The starting design is an 88-residue minibinder that lies against a helical face of the flagellar protein FliJ from Bacillaceae.

Target sequence: MAGTAAFSRILHVRENEKKNAQKTYQKSIDIFEEVATQLYSLLRKKETAEQSYEEYLQQTIPIDKIRGQLTYIEKLNHQIVELQRDVQKARNEMDANHERLNNAHVEVKKFEKIMEHRQEKSREMTKKHENESMDNISIQQYLSRKPGD

Starting design: MSERDRRLFRLLRRARRRLLFIFPASGAGSAPAEEALAIVDELLERVARGDSGDPREDRELERAARRVARSDNADEALAILRAFPRSQ

A model of the two together, with the target as the first chain:
Amino acid sequence: MAGTAAFSRILHVRENEKKNAQKTYQKSIDIFEEVATQLYSLLRKKETAEQSYEEYLQQTIPIDKIRGQLTYIEKLNHQIVELQRDVQKARNEMDANHERLNNAHVEVKKFEKIMEHRQEKSREMTKKHENESMDNISIQQYLSRKPGD
Amino acid sequence: MSERDRRLFRLLRRARRRLLFIFPASGAGSAPAEEALAIVDELLERVARGDSGDPREDRELERAARRVARSDNADEALAILRAFPRSQ
Repeated sequence: MAGTAAFSRILHVRENEKKNAQKTYQKSIDIFEEVATQLYSLLRKKETAEQSYEEYLQQTIPIDKIRGQLTYIEKLNHQIVELQRDVQKARNEMDANHERLNNAHVEVKKFEKIMEHRQEKSREMTKKHENESMDNISIQQYLSRKPGD
Repeated sequence: MSERDRRLFRLLRRARRRLLFIFPASGAGSAPAEEALAIVDELLERVARGDSGDPREDRELERAARRVARSDNADEALAILRAFPRSQ
């Protein structure tokens, strides 16, 4: 009985660890979606800026405006490179948290099997004790008969 | 937003997340994934506005969104999504 209470506490801890790993994994998916969406938006902005630059070259446009557009495109390129690193980091974190969740799940299942096995052994020991008691009764009944003269 | 619209929005969000997962390997590299993302974004906006189609079109869209959410292939996802009309 004391052992059962201790194992129940341990199972509860393992289930909470799995629950927390689930929450962390979901948060990392949300983070990945956020940074990937930002990257997609910047790539579209860069595409638009490059199209505008090509249009400026076909028109009579002040050189200051052309230089401003090139500066803007270079700024977008720098931001895109940094954001690509953030996306890879977020993907790596999401993959790591997925593995942690899988491991937490396995630990819950391992411990559930250990508890089931211990409970089965306890029932088997009780059953063995009952059978030995019955066997002793049968032996005693046989031995209580008088030996033949 | 109706219960059907909420379900559609949720399924399209899942599909969008999958496409984003496929897409980031290269900023220059996946025109099919980029087009597929644009289609999903249009569909999300349409559902958010309440401009849902008839029940048959919505069921077909639900099935398509589920297929895209399970896809490993941007070309396959794009082919599935191109079957749906786009707003202008």

The binder's first helix supplies most of the interface. Its R13, R16 and R17 form salt bridges with target E33, and R16 also hydrogen-bonds to target T37. Binder L20 rests on target A36, F21 on target F32, R91 and M94, F23 on target Y40 and L43, and P24 on target V87. From the second helix, binder L37 also meets target Y40. All structures and binding outcomes here are computed, and none is measured. Each step makes its replacements in the binder, starting from the best design so far.

## Step 1

Problem: Assume R13E + F23E + E34P is introduced. Is binding predicted to drop?

Solution: Yes, sharply, and no reliable pose emerges. Binder R13 loses the charge that pairs with target E33, position 23 offers an acid to target Y40 and L43, and proline enters the second helix. Any of these could be responsible. The starting design stays.

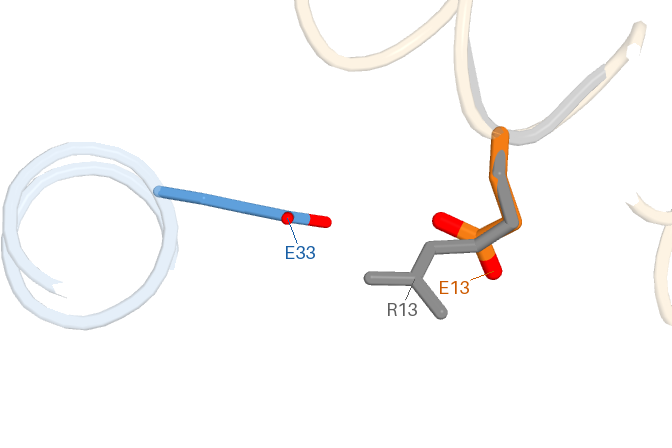
R13E near target E33, overlaid on the earlier pose, with the old side chain gray, the new one orange and target residues blue. Dashes in these pictures mark polar contacts in a single prediction; the text goes by what most predictions agree on, which may be fewer bonds.

## Step 2

Problem: Does P24V tend to improve or spoil binding?

Solution: It improves predicted binding and is carried forward. Valine keeps the contact with target V87, although binder R17 stops packing against target E33 and binder F21 loses a backbone hydrogen bond to target R91. The contacts do not explain the gain; perhaps valine suits the helix better than proline.

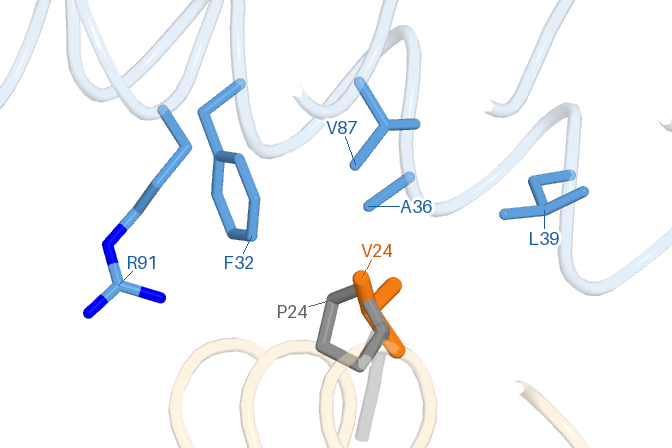
P24V with target F32, A36, L39, V87 and R91.

## Step 3

Problem: How would R16K change engagement with the target?

Solution: Predicted engagement weakens greatly, so the replacement is dropped. Binder R16 lies against target T37 and hydrogen-bonds to it, whereas the lysine variant cannot be placed reliably. Positive charge alone seems insufficient, suggesting that arginine's reach or broad hydrogen-bonding tip matters.

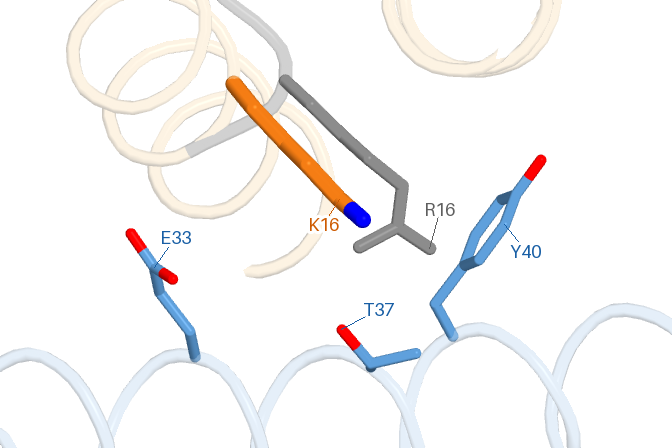
R16K with target E33, T37 and Y40.

## Step 4

Problem: Would R17P + L37N disrupt binding?

Solution: Yes, severe disruption is predicted, and the pair is discarded. Binder R17 touches target I29 and binder L37 touches target Y40, but the variant has no dependable pose. Proline may break the first helix, or asparagine may be too polar for the tyrosine ring.

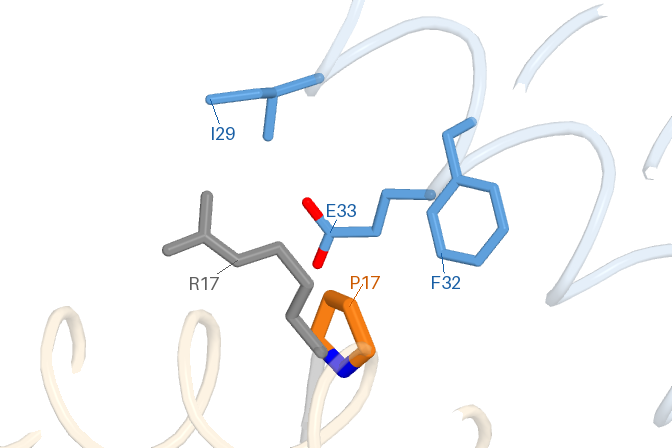
R17P overlaid on the earlier pose, with target I29, F32 and E33.

## Step 5

Problem: Could F9Y + L37I give a tighter hold on the target?

Solution: Yes, a tighter hold is predicted, and both are kept. Binder position 9 makes no lasting target contact with either ring, while isoleucine sits against target Y40 as leucine does. A better fit there is plausible, but the contacts do not show which replacement helps.

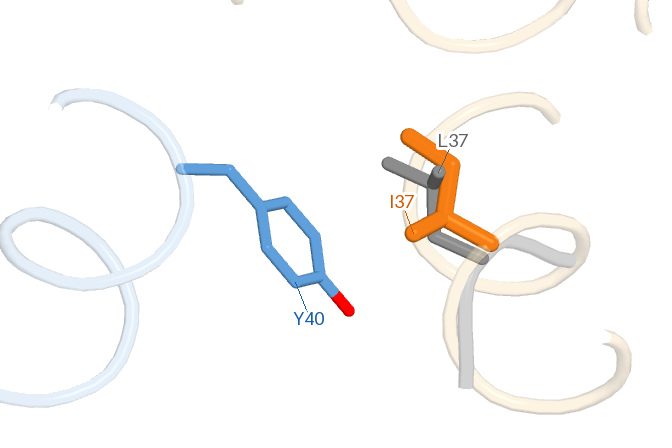
L37I with target Y40.

## Step 6

Problem: Assume V24M + A38S is introduced. Is binding predicted to drop?

Solution: Yes, so neither is kept. Binder V24 touches target F32 and V87, whereas the longer methionine reaches target A36 and L39 instead. Serine gives up alanine's faint contact with target Y40 and R44. New contacts elsewhere, including a salt bridge from binder R17 to target E33, apparently fail to compensate.

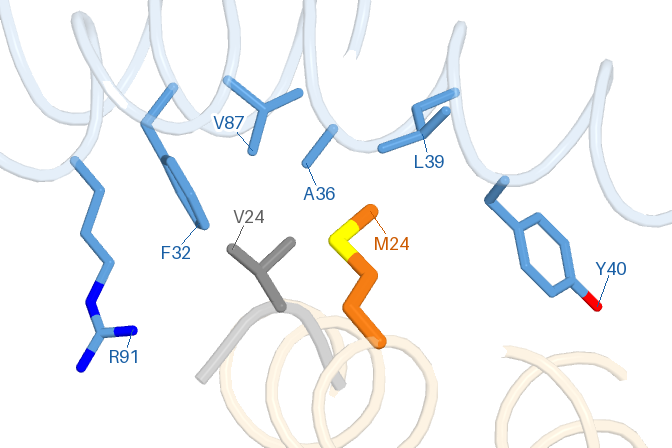
V24M with target F32, A36, L39, Y40, V87 and R91.

## Step 7

Problem: Does R17N + L20I + F23W tend to improve or spoil binding?

Solution: It badly spoils predicted binding, leaving the pose uncertain, and is set aside. Binder R17 covers target I29 and E33, L20 covers target A36, and F23 covers target Y40 and L43. Lost reach, added branching or extra bulk could each upset this fit.

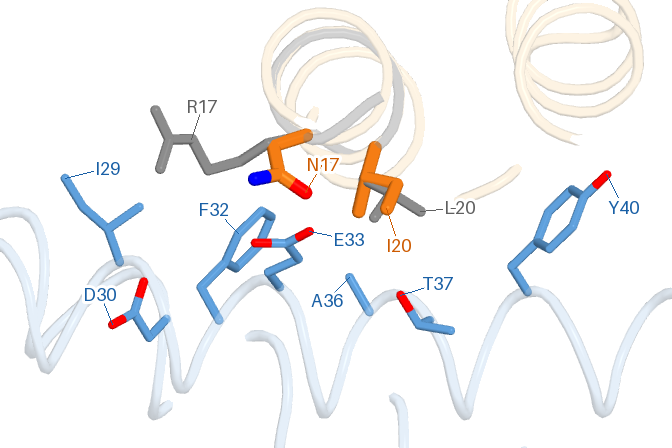
R17N + L20I overlaid on the earlier pose, with target I29, F32, E33, A36 and T37.

## Step 8

Problem: How would R16H change engagement with the target?

Solution: Modelled engagement weakens greatly, with no trustworthy pose, so arginine stays. Histidine can form hydrogen bonds, but it is shorter and mostly uncharged, and probably cannot reproduce the bond from binder R16 to target T37.

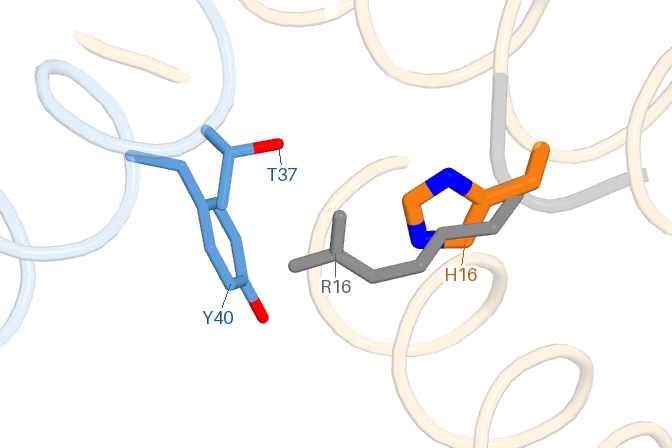
R16H with target T37 and Y40.

## Step 9

Problem: Would F23A disrupt binding?

Solution: Yes, predicted binding falls steeply and the pose becomes unreliable, so it is rejected. Binder F23 lies across target Y40 and L43. Alanine's methyl group is probably too small to cover that hydrophobic patch.

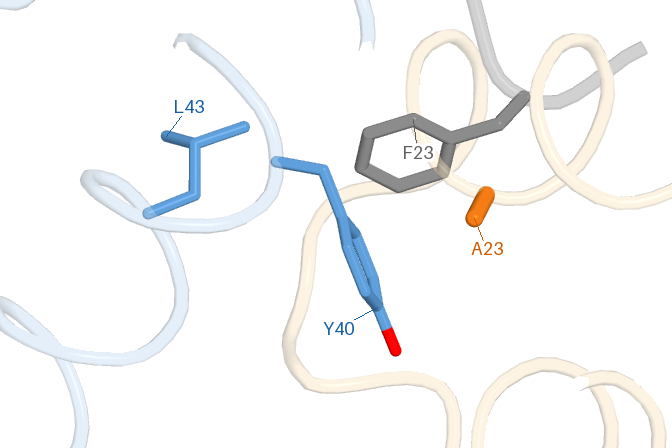
F23A with target Y40 and L43.

## Step 10

Problem: Could E34A give a tighter hold on the target?

Solution: No, the predicted hold stays similar, and it is not adopted. Binder E34 leans on target Y40 but sits near the like-charged target E47. Alanine removes that repulsion and its backbone hydrogen-bonds to Y40, while binder V24 loses touch with target F32. Gains and losses may cancel.

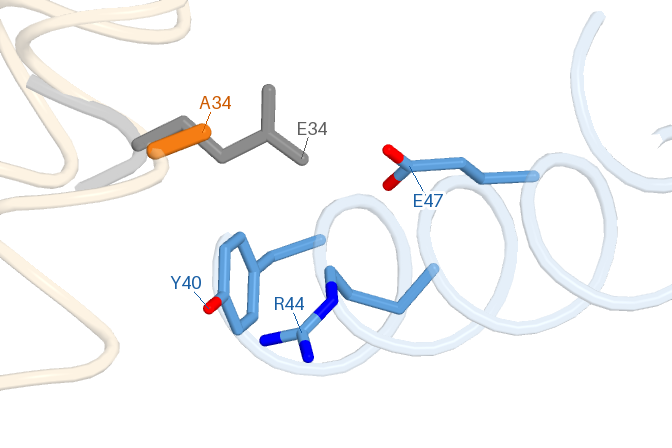
E34A with target Y40, R44 and E47.

## Step 11

Problem: Assume R16F is introduced. Is binding predicted to drop?

Solution: Yes, steeply, and without a credible pose, so arginine stays. A phenyl ring offers bulk but cannot replace the hydrogen bond to target T37. Together with lysine and histidine, it suggests a specific need for arginine at binder position 16.

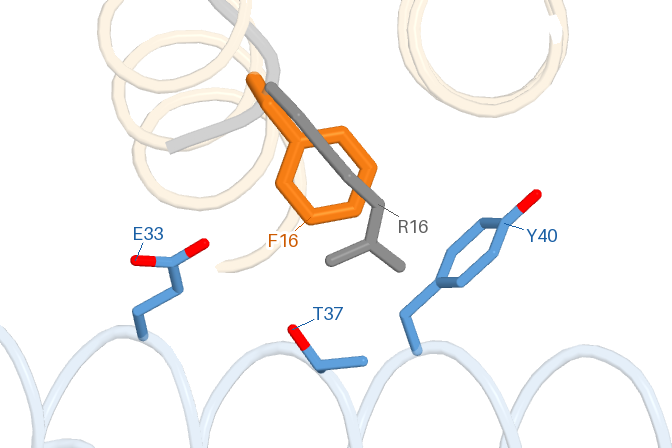
R16F with target E33, T37 and Y40.

## Step 12

Problem: Does F23L + E34K + R46K tend to improve or spoil binding?

Solution: It improves predicted binding, and all three are carried forward. Binder L23 still covers target Y40 and L43, so an aromatic ring appears unnecessary. Binder K34 touches both residues too, and replaces an acid near target E47 with a complementary charge. Binder position 46 stays off the interface. The charge reversal is a plausible contributor, but is not tested alone.

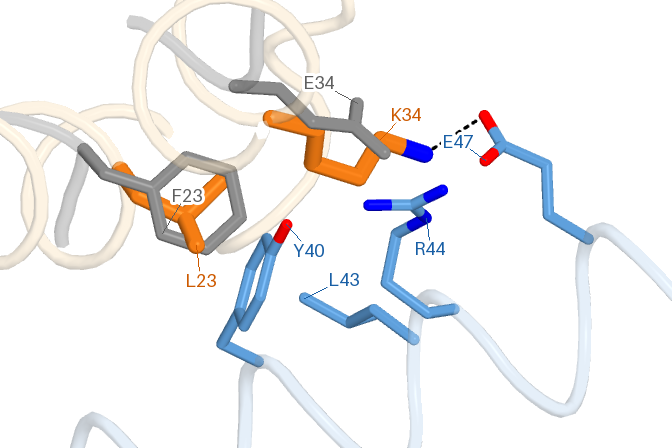
F23L + E34K with target Y40, L43, R44 and E47.

## Step 13

Problem: How would L20R change engagement with the target?

Solution: Predicted engagement weakens drastically, with no settled pose, so leucine stays. Binder L20 nestles against target E33 and A36. Although arginine might pair with the acid, its long, charged side chain probably fits poorly over the small, nonpolar alanine.

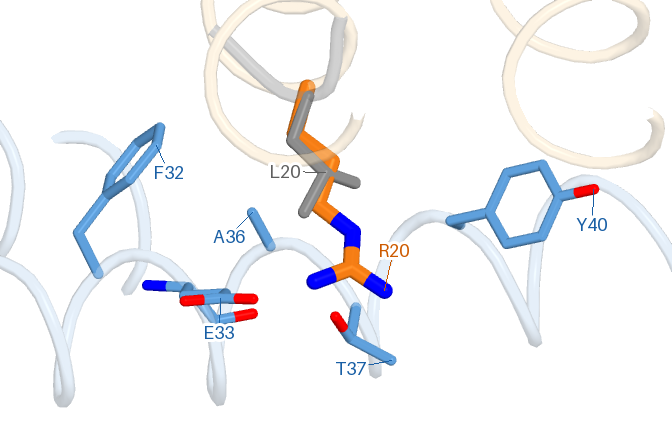
L20R overlaid on the earlier pose, with target F32, E33, A36, T37 and Y40.

## Step 14

Problem: Would L23F + G27S disrupt binding?

Solution: Yes, predicted binding weakens, and neither is kept. Phenylalanine meets target Y40 and L43 just as leucine does, but serine loses the backbone hydrogen bond from binder G27 to target Q84. Binder A28 and K34 also leave target L43, and binder A38 loses its backbone bond to target Y40. The loop may need glycine's flexibility, though phenylalanine could share the blame.

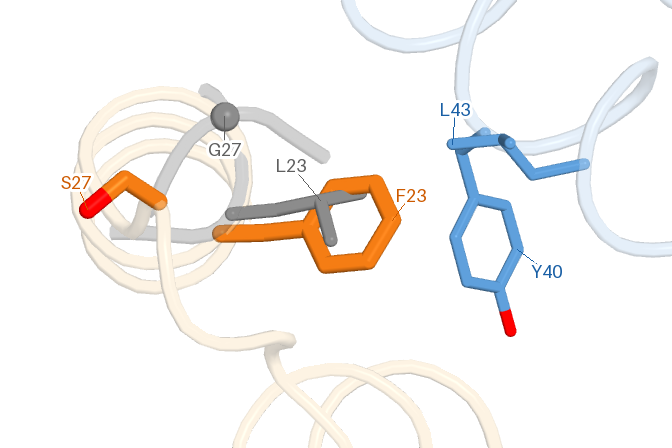
L23F + G27S with target Y40 and L43.

## Step 15

Problem: Could F21L + A28G + A38L give a tighter hold on the target?

Solution: Yes, a tighter hold is predicted, and all three are adopted. Binder L21 keeps the contacts with target F32 and R91, position 38 keeps its backbone bond to target Y40, and G28 now only grazes target L43. Binder L20 gains target F32, while binder K34 trades contact with L43 for a backbone bond to Y40. The binder may settle more snugly, but no single replacement can be credited.

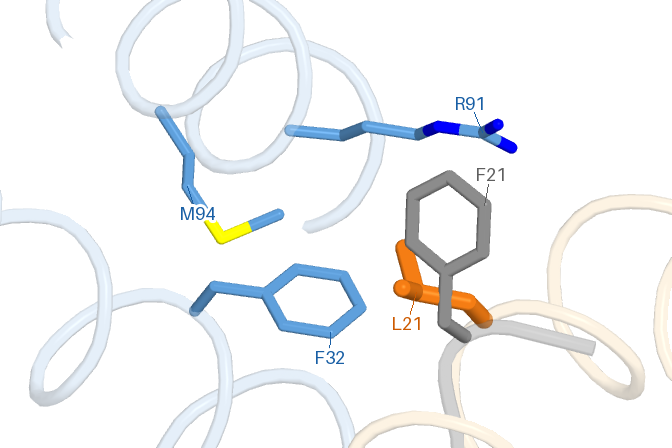
F21L with target F32, R91 and M94.

## Step 16

Problem: Assume R17V + L20Y + I37R is introduced. Is binding predicted to drop?

Solution: Yes, greatly, and the set is discarded. The pose shifts: binder position 17 moves from target I29 and E33 to F32 and M94, Y20 keeps target A36 but loses F32, and R37 leaves target Y40. Binder R16 loses its bond to target T37, and binder R18 approaches the like-charged target R91. New salt bridges to target D30 and E33 seem unable to make up for the disturbed fit.

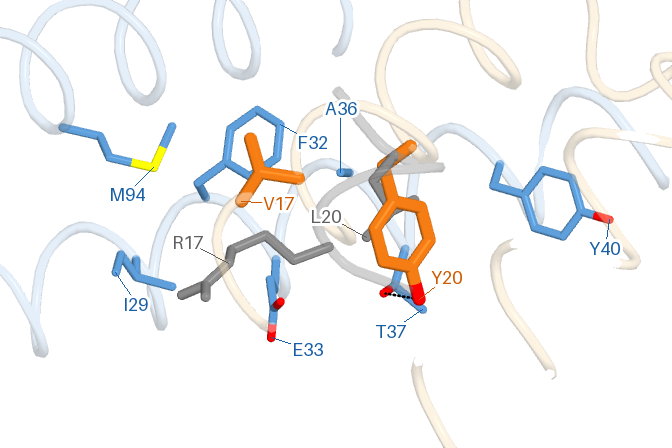
R17V + L20Y with target I29, F32, E33, A36, T37, Y40 and M94.

## Step 17

Problem: Does L38G tend to improve or spoil binding?

Solution: It seems to do neither in the prediction, so leucine stays. Binder position 38 hydrogen-bonds to target Y40 through its backbone, which glycine also provides. Binder K34 loses its own backbone bond to Y40 at little apparent cost.

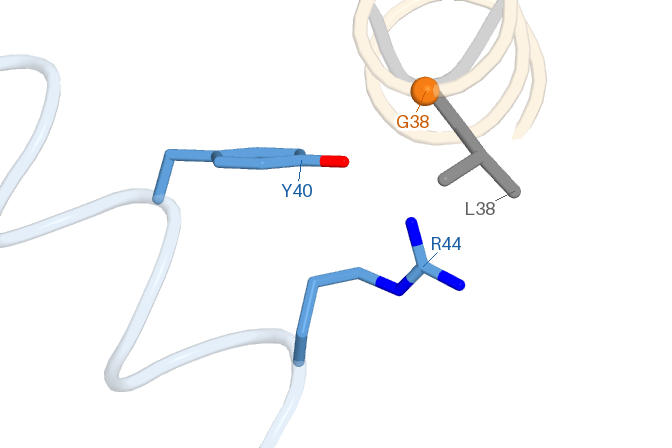
L38G with target Y40 and R44.

## Step 18

Problem: How would L38G + D58K change engagement with the target?

Solution: Predicted engagement is essentially unchanged, and the pair is not adopted. Glycine again preserves the backbone bond to target Y40. Binder position 58, in the third helix, has no lasting target contact with either charge, which probably explains the tolerance.

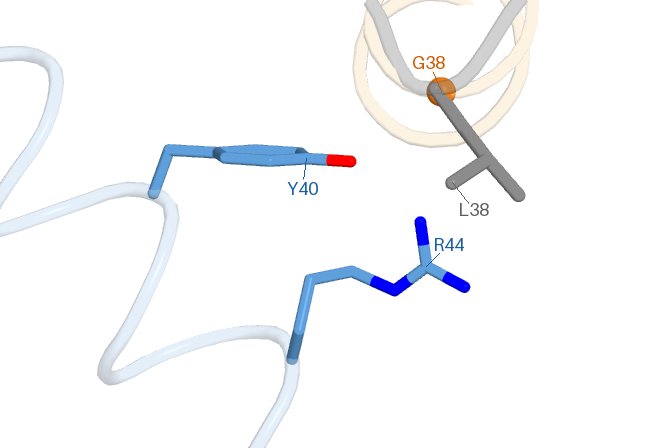
L38G with target Y40 and R44.

## Step 19

Problem: Would R16K + A31E disrupt binding?

Solution: Yes, binding is predicted to weaken, and neither is kept. Binder K16 only brushes target T37, where arginine forms a hydrogen bond. Binder position 31, previously clear of the target, brings an acid close to target E47. Both look unfavorable, though only R16K has also been tried alone.

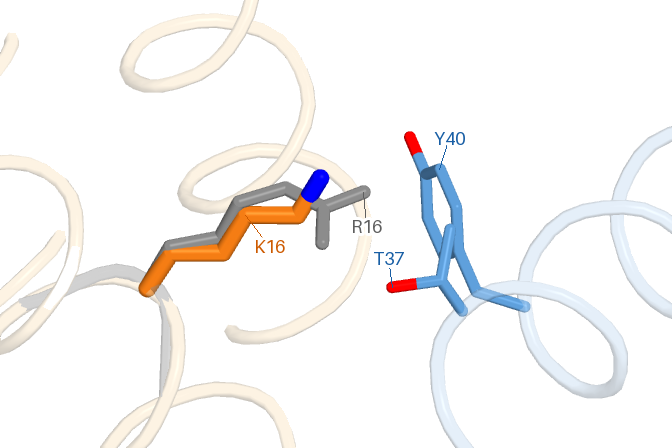
R16K with target T37 and Y40.

## What this target wants

The best design overall comes from step 15 and carries F9Y + F21L + F23L + P24V + A28G + E34K + L37I + A38L + R46K. Its modelled interface is confident, and its predicted binding is far better than the starting design's.

Final design: MSERDRRLYRLLRRARRRLLLILVASGGGSAPAKEAILIVDELLEKVARGDSGDPREDRELERAARRVARSDNADEALAILRAFPRSQ

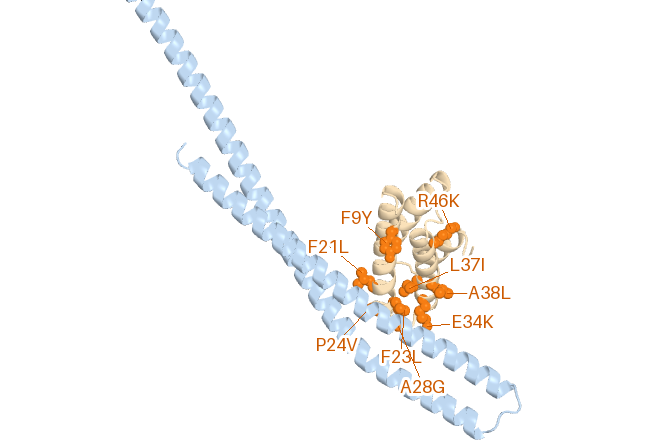
The final complex, with the target pale blue, the binder pale orange and side chains that differ from the start as orange spheres.

The predictions favor a hydrophobic strip on the binder's first helix: leucine at 20 against target F32 and A36, leucine at 21 against target F32 and R91, leucine at 23 against target Y40 and L43, and valine at 24 against target F32 and V87. Beside it they favor arginine at 16 for the hydrogen bond to target T37. The best design also retains binder R13, paired with target E33, and R17, lying over target I29 and E33, although neither is tested alone.

Beyond that helix, the favored arrangement has binder G27 bonding through its backbone to target Q84, I37 against target Y40, and K34 touching Y40 while forming a salt bridge with target E47. Binder position 38 bonds to Y40 through its backbone and accepts either leucine or glycine.

The clearest predicted penalties come from replacing binder R16, even with lysine, putting arginine at 20, or shrinking 23 to alanine. Combined replacements also suggest avoiding proline within the contacting helices, polar side chains at binder position 37, and added acids near target E33 or E47.